Client: The target is a bacterial cytochrome c domain-containing protein: MKLFGGKTKQKTGNCCGDGCTPETMQQAETKKNSSGIKVLGGGCAKCHELENAVKEALAELEMDTSVEMVTDFAQIAAYGVMTTPALVIDGKVVSYGKVLKKEEAKDIIQKARG

The starting design is a 73-residue minibinder: SFELIREIKRFLRDFVVENLEFNPDTSKREIRIGIRILLRRSYGDVLSEREREDITNEVADEAFEIARRRRNQ

How does it sit on the target?

Consultant: Every structure and binding effect here is a computational prediction, with no experimental measurement behind it. Two binder helices form the interface. On helix 1, F11, L12 and F15 gather around target M82, and F15 also reaches target T83 and T84. Binder F15, V16 and N19 meet target F73, while F22 rests against target C44. From helix 2, I31 touches target F73, I37 lies against target A77, and L38 spans target A77, G80 and M82.

Client: Take that as the incumbent, the design each round has to beat. What does the binder mutation L12W do?

Consultant: Predicted binding is weaker. L12 sits against target M82, whereas the tryptophan variant cannot be placed reliably on the target. Its double ring may be too bulky for a space that accommodates leucine.

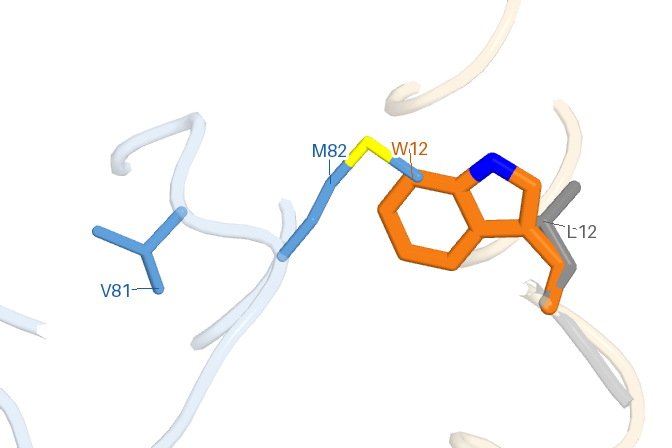
L12W near target V81 and M82, with the old side chain in gray, the new one in orange and target residues in blue. Each close-up shows one of several predicted models, with close polar atoms joined by dashes; some don't hold up in repeat predictions, and the text doesn't count them.

Client: And L38Q, on helix 2?

Consultant: It underperforms in silico. Leucine covers target A77, G80 and M82, and with glutamine no dependable binding arrangement emerges. A polar amide probably suits this largely nonpolar patch poorly, since burying it means giving up hydrogen bonds to water.

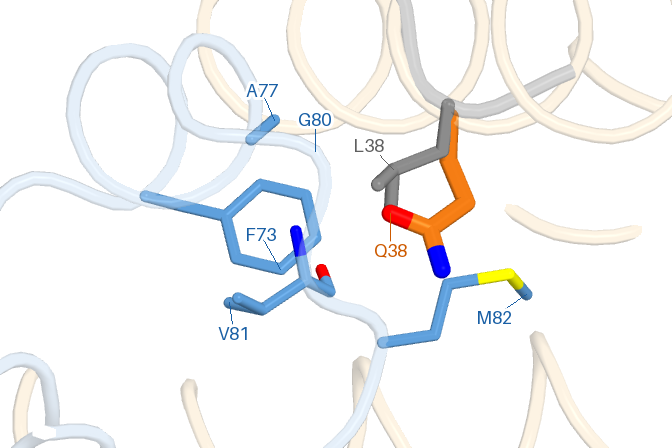
L38Q beside target A77, G80 and M82.

Client: What about S1R, F22D and D25K together?

Consultant: Predicted binding is essentially unchanged, so the starting design stays. Binder positions 1 and 25 make no lasting contact before or after. Position 22 trades a ring against target C44 for an aspartate against target G42, suggesting that it need not be aromatic.

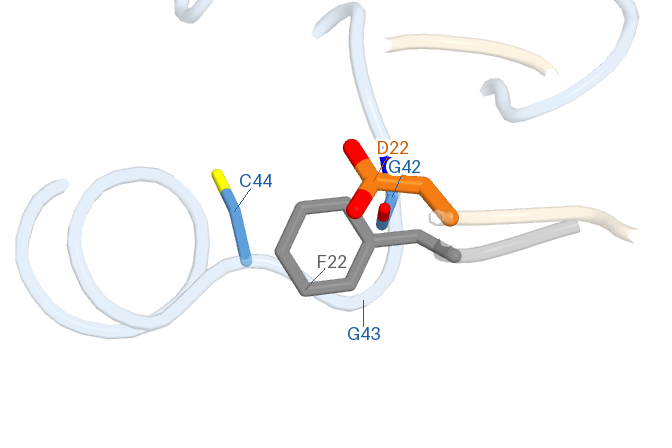
F22D beside target G42, G43 and C44.

Client: How does N19Y fare?

Consultant: It is a far better predicted binder and becomes the incumbent. Asparagine simply touches target F73. Tyrosine keeps that contact, reaches target G42 and hydrogen-bonds to the backbone of target T71 and F73. Binder N23 also settles against target G42, bonding to its backbone. Tyrosine seems to fit because it offers both a broad packing surface and a hydroxyl with long reach.

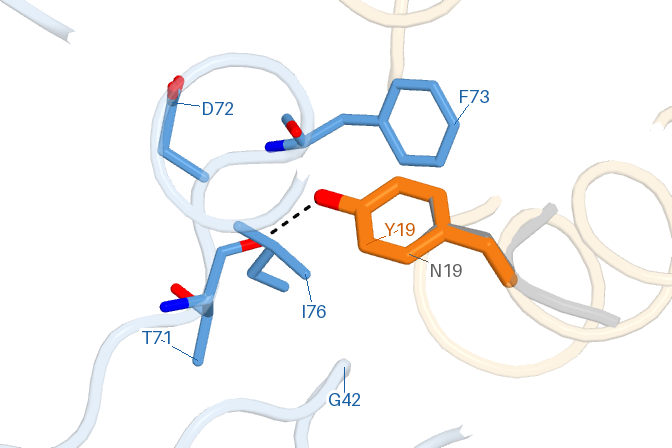
N19Y among target G42, T71 and F73.

Client: What happens with V16I, Y19Q and R36K?

Consultant: Predicted binding is much weaker. In the incumbent, V16 touches target F73, R36 touches target C20, and Y19 makes its backbone bonds. The variant has no trustworthy pose to compare. Losing tyrosine is a plausible cause, though this round cannot separate the mutations.

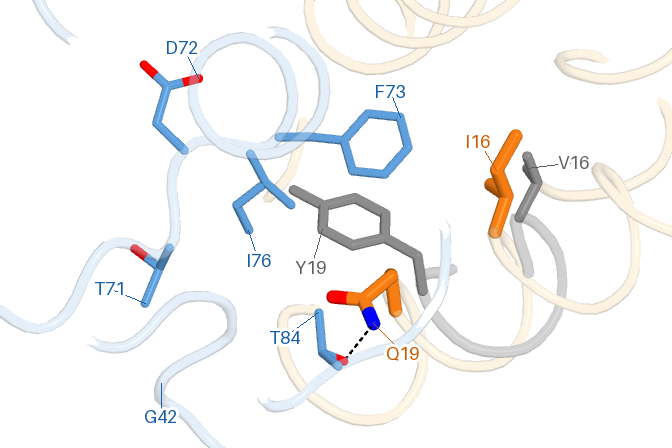
Y19Q and V16I near target G42, T71, F73 and T84.

Client: And F11R alone?

Consultant: That is predicted to be helpful, and it is carried forward. Arginine lies against target M82 as phenylalanine does, perhaps using its hydrocarbon stem while its charge stays in water. Binder I35 and R41 gain contacts with target F73 and Y79 respectively, while some packing at target T83, G42 and G80 disappears. These exchanges do not clearly explain the gain.

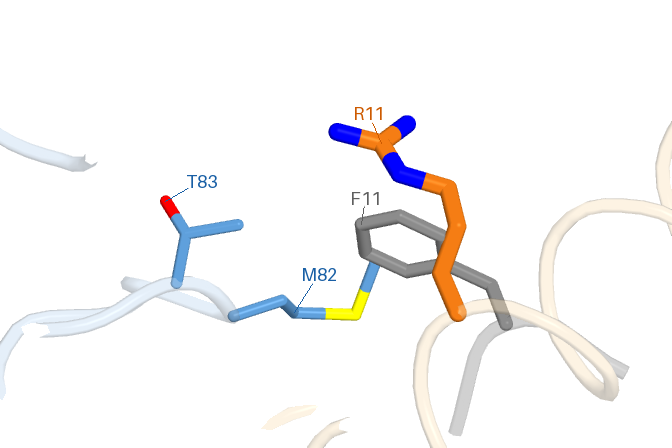
F11R beside target M82 and T83.

Client: What comes of combining Y19I, I37F and L38V?

Consultant: The result is a far poorer predicted binder, with no reliable placement. Isoleucine cannot reproduce the hydrogen bonds of Y19's side chain. Phenylalanine adds bulk where I37 meets target A78, and valine shortens the side chain that reaches target A77 and M82. Any of these could contribute.

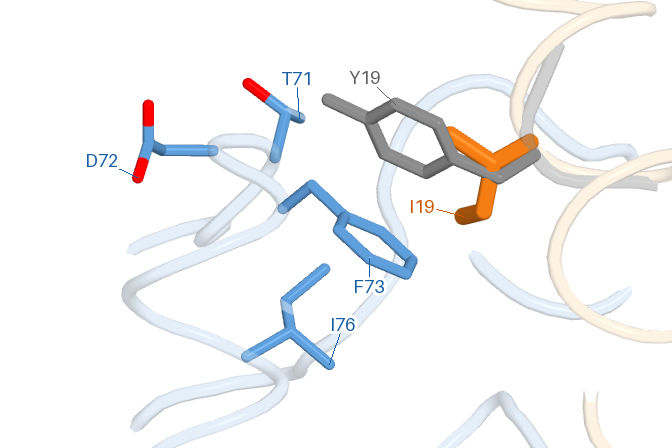
Y19I near target T71, F73 and I76.

Client: How about F22E with S42N?

Consultant: The pair outperforms the incumbent in silico, and both are kept. Glutamate preserves the contact with target C44. On helix 2, serine only grazes target G80, whereas the longer asparagine hydrogen-bonds to its backbone. Binder L38 regains target G80, though I35 leaves target F73 and I37 leaves target A78. The new bond is an appealing explanation, but neither mutation is tested alone.

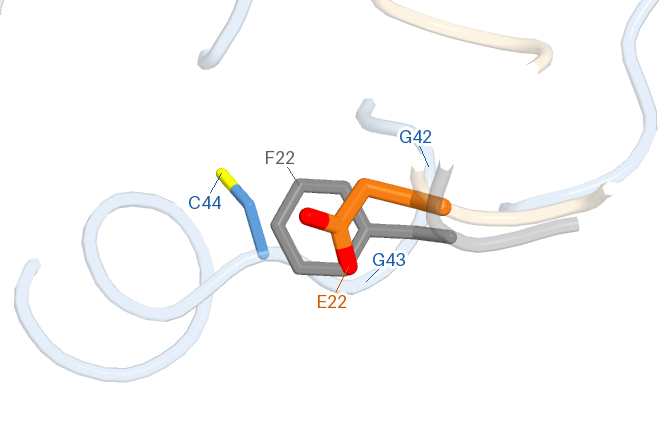
F22E alongside target G42, G43 and C44.

Client: What do L38Y, R41A and Y43R do?

Consultant: They make predicted binding much weaker. Tyrosine at 38 keeps target G80 and M82 but loses A77. Alanine at 41 gives up arginine's packing and backbone bond at target A78, and position 43 loses its faint touch on target M82. Binder N42's bond to target G80 also goes, so the damage may be spread along helix 2.

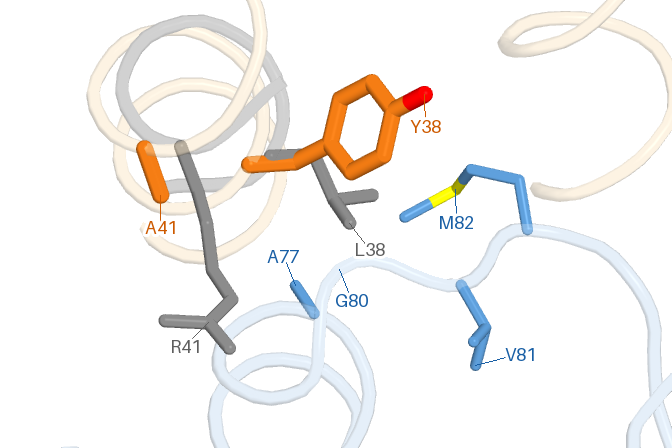
L38Y and R41A near target A77, G80 and M82.

Client: And I37V with L38H?

Consultant: This variant underperforms badly in silico. Histidine retains leucine's neighbours and adds a backbone bond to target A77. Position 37 shifts from target A77 to M25 and A78, and binder R40 gains a salt bridge with target E29, but N42 loses its bond to target G80. Burying a polar ring may cost more than the new contacts return, although valine could share the blame.

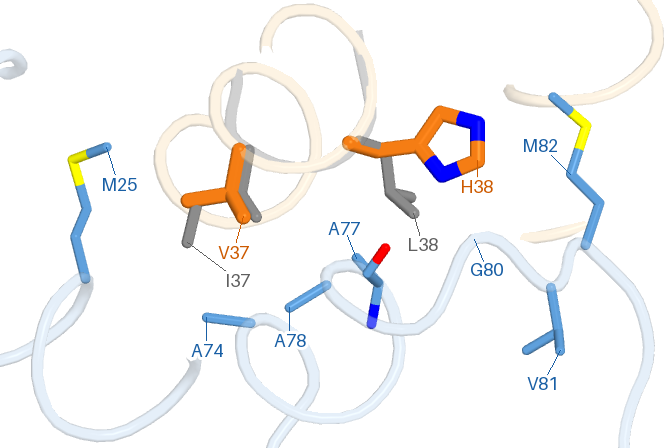
L38H and I37V among target M25, A77, A78, G80 and M82.

Client: What is the outcome for R11V, Y19T and G34H?

Consultant: Predicted binding is far weaker, and no convincing pose remains. Valine shortens the side chain beside target M82, and threonine probably cannot reach the backbone that Y19 bonds to. Binder G34 lies close to target F73, A74 and A77, where histidine might crowd the interface. The individual effects are unresolved.

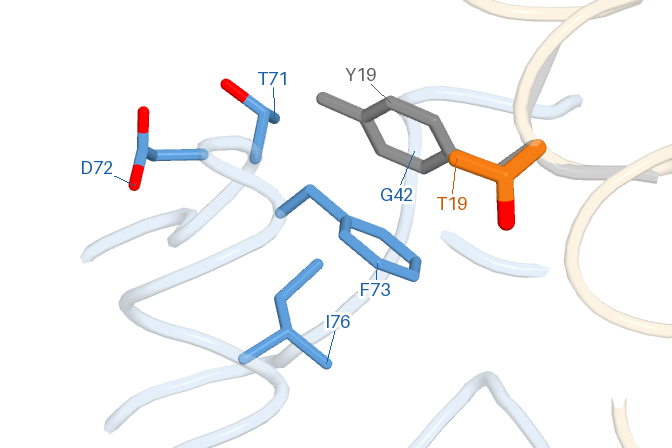
Y19T near target G42, T71 and F73.

Client: Suppose R11V comes with N23H and I31V instead?

Consultant: That is a poorer predicted binder than the incumbent. V11 still meets target M82, but histidine at loop position 23 swaps a backbone bond with target G42 for contact with target T71. The shorter V31 only skims target F73, and Y19 loses target G42. A looser fit around those target residues may be responsible.

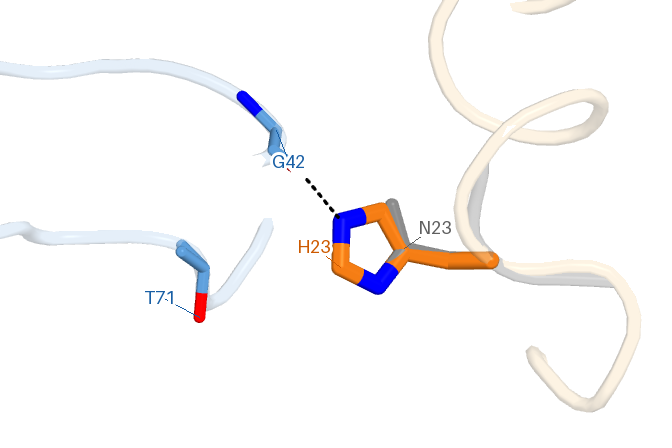
N23H beside target G42 and T71.

Client: Does E53R, on helix 3, matter?

Consultant: It is predicted to be harmless, with no gain, and is not kept. Glutamate has no persistent target contact and arginine merely brushes target N14, so the charge reversal is probably too peripheral to count.

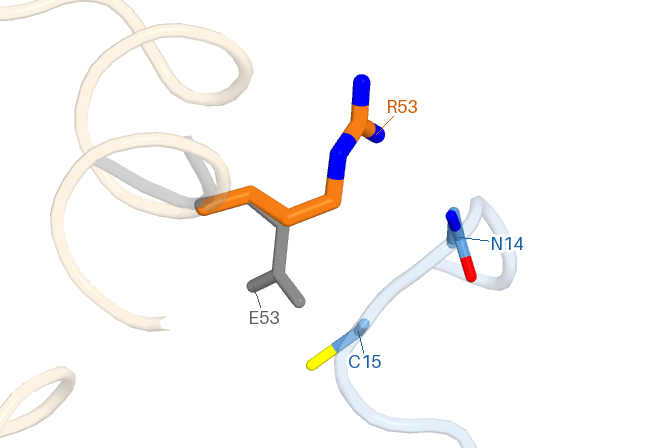
E53R near target N14 and C15.

Client: What about L12V and N42S?

Consultant: Together they underperform in silico. Valine scarcely reaches target M82, which leucine rests against, and serine loses asparagine's bond to target G80. Binder L38 also slips off target A77, although I37 gains target A74 and A78. Both replacements may simply be too short.

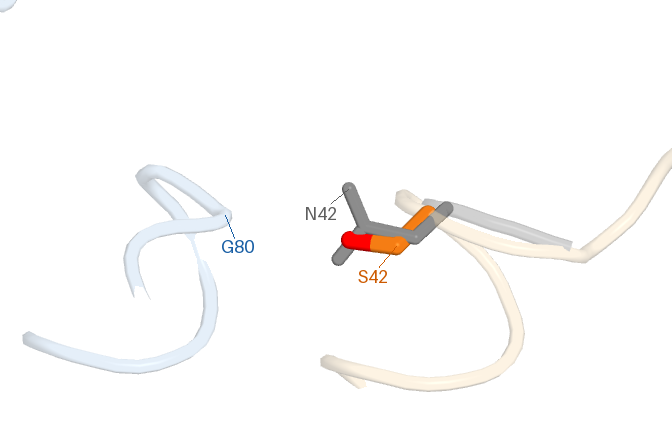
N42S beside target G80.

Client: How does the round with N23Q, E30K and I37R go?

Consultant: Predicted binding is stronger, and all three enter the incumbent. Q23 keeps the backbone bond to target G42 and adds packing there. Where E30 hardly touches the target, K30 meets target A74 and forms a salt bridge with target D72. R37 extends isoleucine's contact with target A77 to A74 and A78, bonding to the A74 backbone. Each looks chemically reasonable, but the credit belongs to the set.

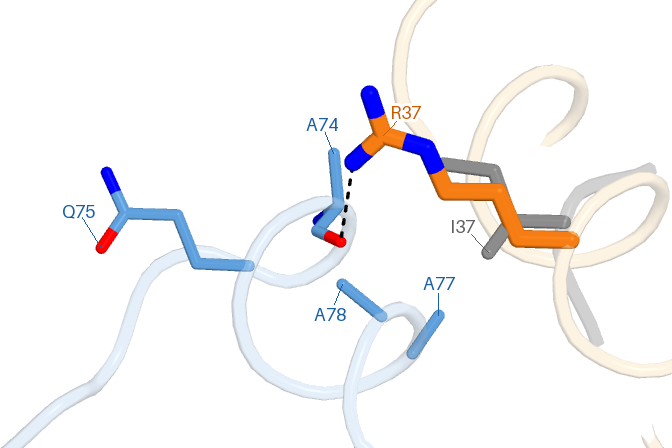
I37R alongside target A74, A77 and A78.

Client: What does Y19L do on its own?

Consultant: It is predicted to be very harmful. Leucine still touches target F73 but loses target G42 and the backbone bonds to target T71 and F73. Binder Q23, R37 and R41 lose some packing too, despite gains elsewhere. This isolates position 19 and suggests that hydrophobic contact alone cannot replace tyrosine's ring and hydroxyl.

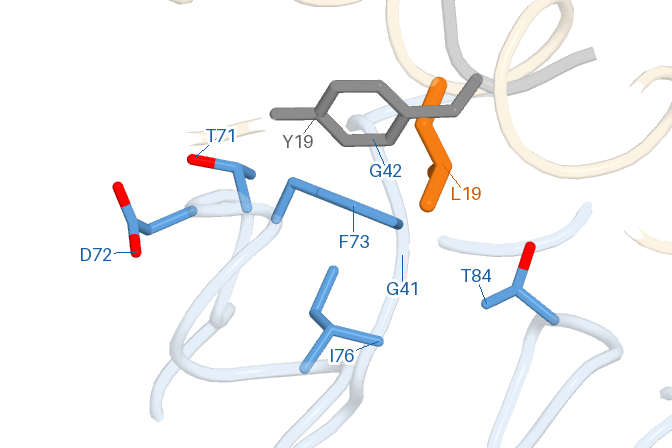
Y19L among target G42, T71 and F73.

Client: And R37V?

Consultant: Predicted binding stays about level, so R37 remains. Valine touches only target A77, giving up target A78 and both the packing and the bond at target A74. Those extra interactions appear dispensable, perhaps because ordering a flexible arginine offsets their benefit.

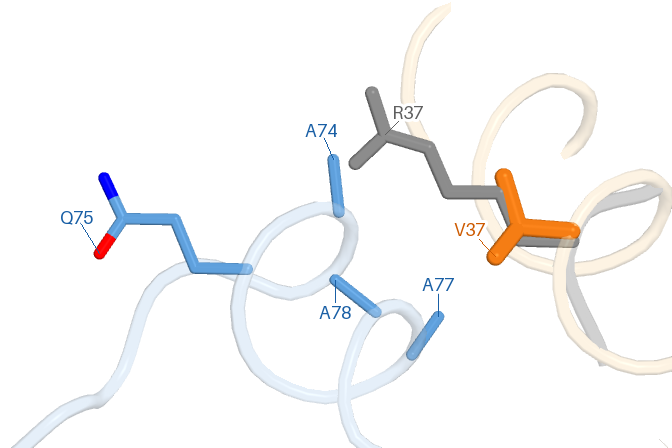
R37V beside target A74, A77 and A78.

Client: What follows from E22R with R41Q?

Consultant: The pair makes a poorer predicted binder. R22 keeps target C44 but loses target G42. Q41 loses arginine's packing against target Y79, yet bonds to the backbone of target A77 and G80 as well as A78. Lost packing or altered charge may outweigh those bonds; the contacts do not settle it.

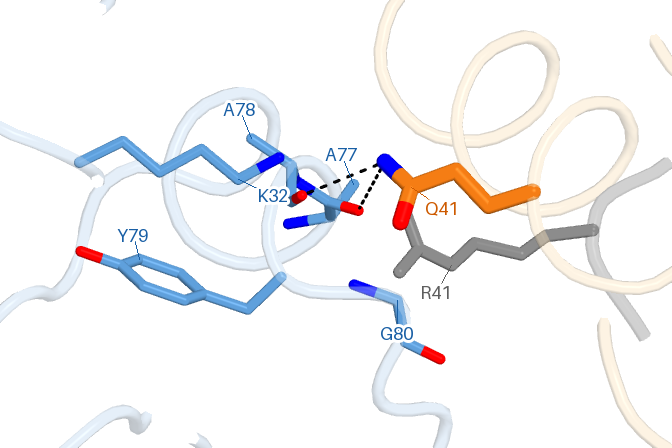
R41Q near target A77, A78, Y79 and G80.

Client: And K30T with F64M?

Consultant: They are predicted to be harmless but bring no advantage, so the incumbent stands. Threonine loses the salt bridge to target D72 and only grazes that region, while binder I33 picks up target A74. Position 64, on helix 3, has no steady contact either way. The salt bridge therefore seems optional.

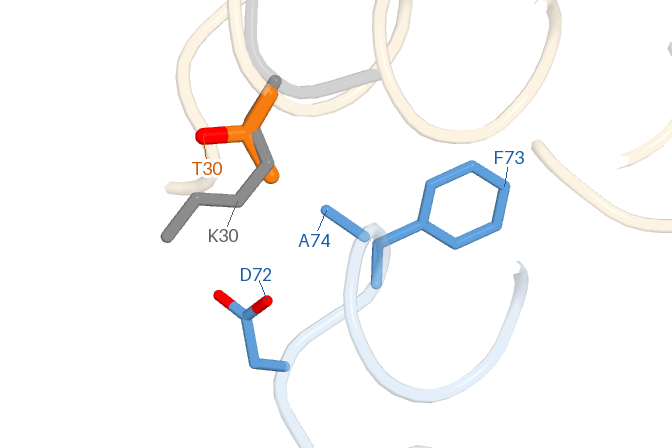
K30T beside target D72, F73 and A74.

Client: Which design comes out best overall?

Consultant: The one carrying F11R, N19Y, F22E, N23Q, E30K, I37R and S42N. It is a far better predicted binder than the start, with a confidently modelled interface.

Its sequence is: SFELIREIKRRLRDFVVEYLEEQPDTSKRKIRIGIRRLLRRNYGDVLSEREREDITNEVADEAFEIARRRRNQ

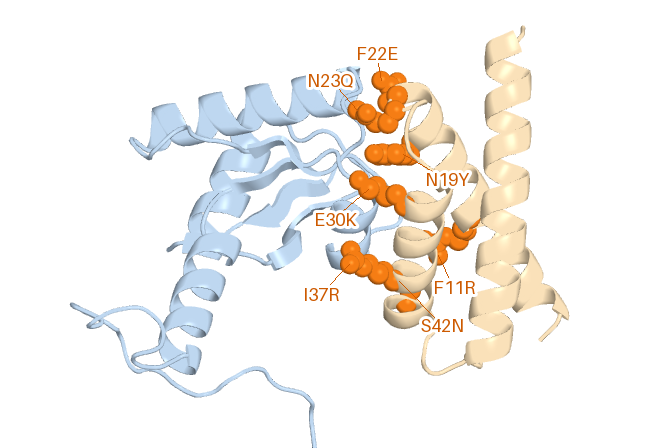
The whole final complex, with the target in pale blue, the binder in pale orange and side chains that differ from the start as orange spheres.

Client: So what does this target want from a binder?

Consultant: The predictions favor nonpolar cover over target F73, A77 and M82, bordered by hydrogen bonds to the target's backbone. The clearest preference is tyrosine at binder position 19, packing against target F73 while bonding to the backbone there and at target T71. Leucine is favored at binder positions 12 and 38, with F15, V16 and I31 completing the hydrophobic face, and arginine outperforms phenylalanine at 11.

At the rim, the predictions favor binder Q23, R41 and N42, polar side chains that reach the backbone of target G42, A78 and G80 respectively, though that evidence comes from combined mutations. Binder position 22 accepts acidic residues, and 30 and 37 tolerate smaller ones.

They argue against replacing Y19, putting tryptophan at 12 or making 38 polar, and more tentatively against shortening 12, 31, 41 or 42. An extra hydrogen bond or salt bridge does not by itself mean stronger predicted binding.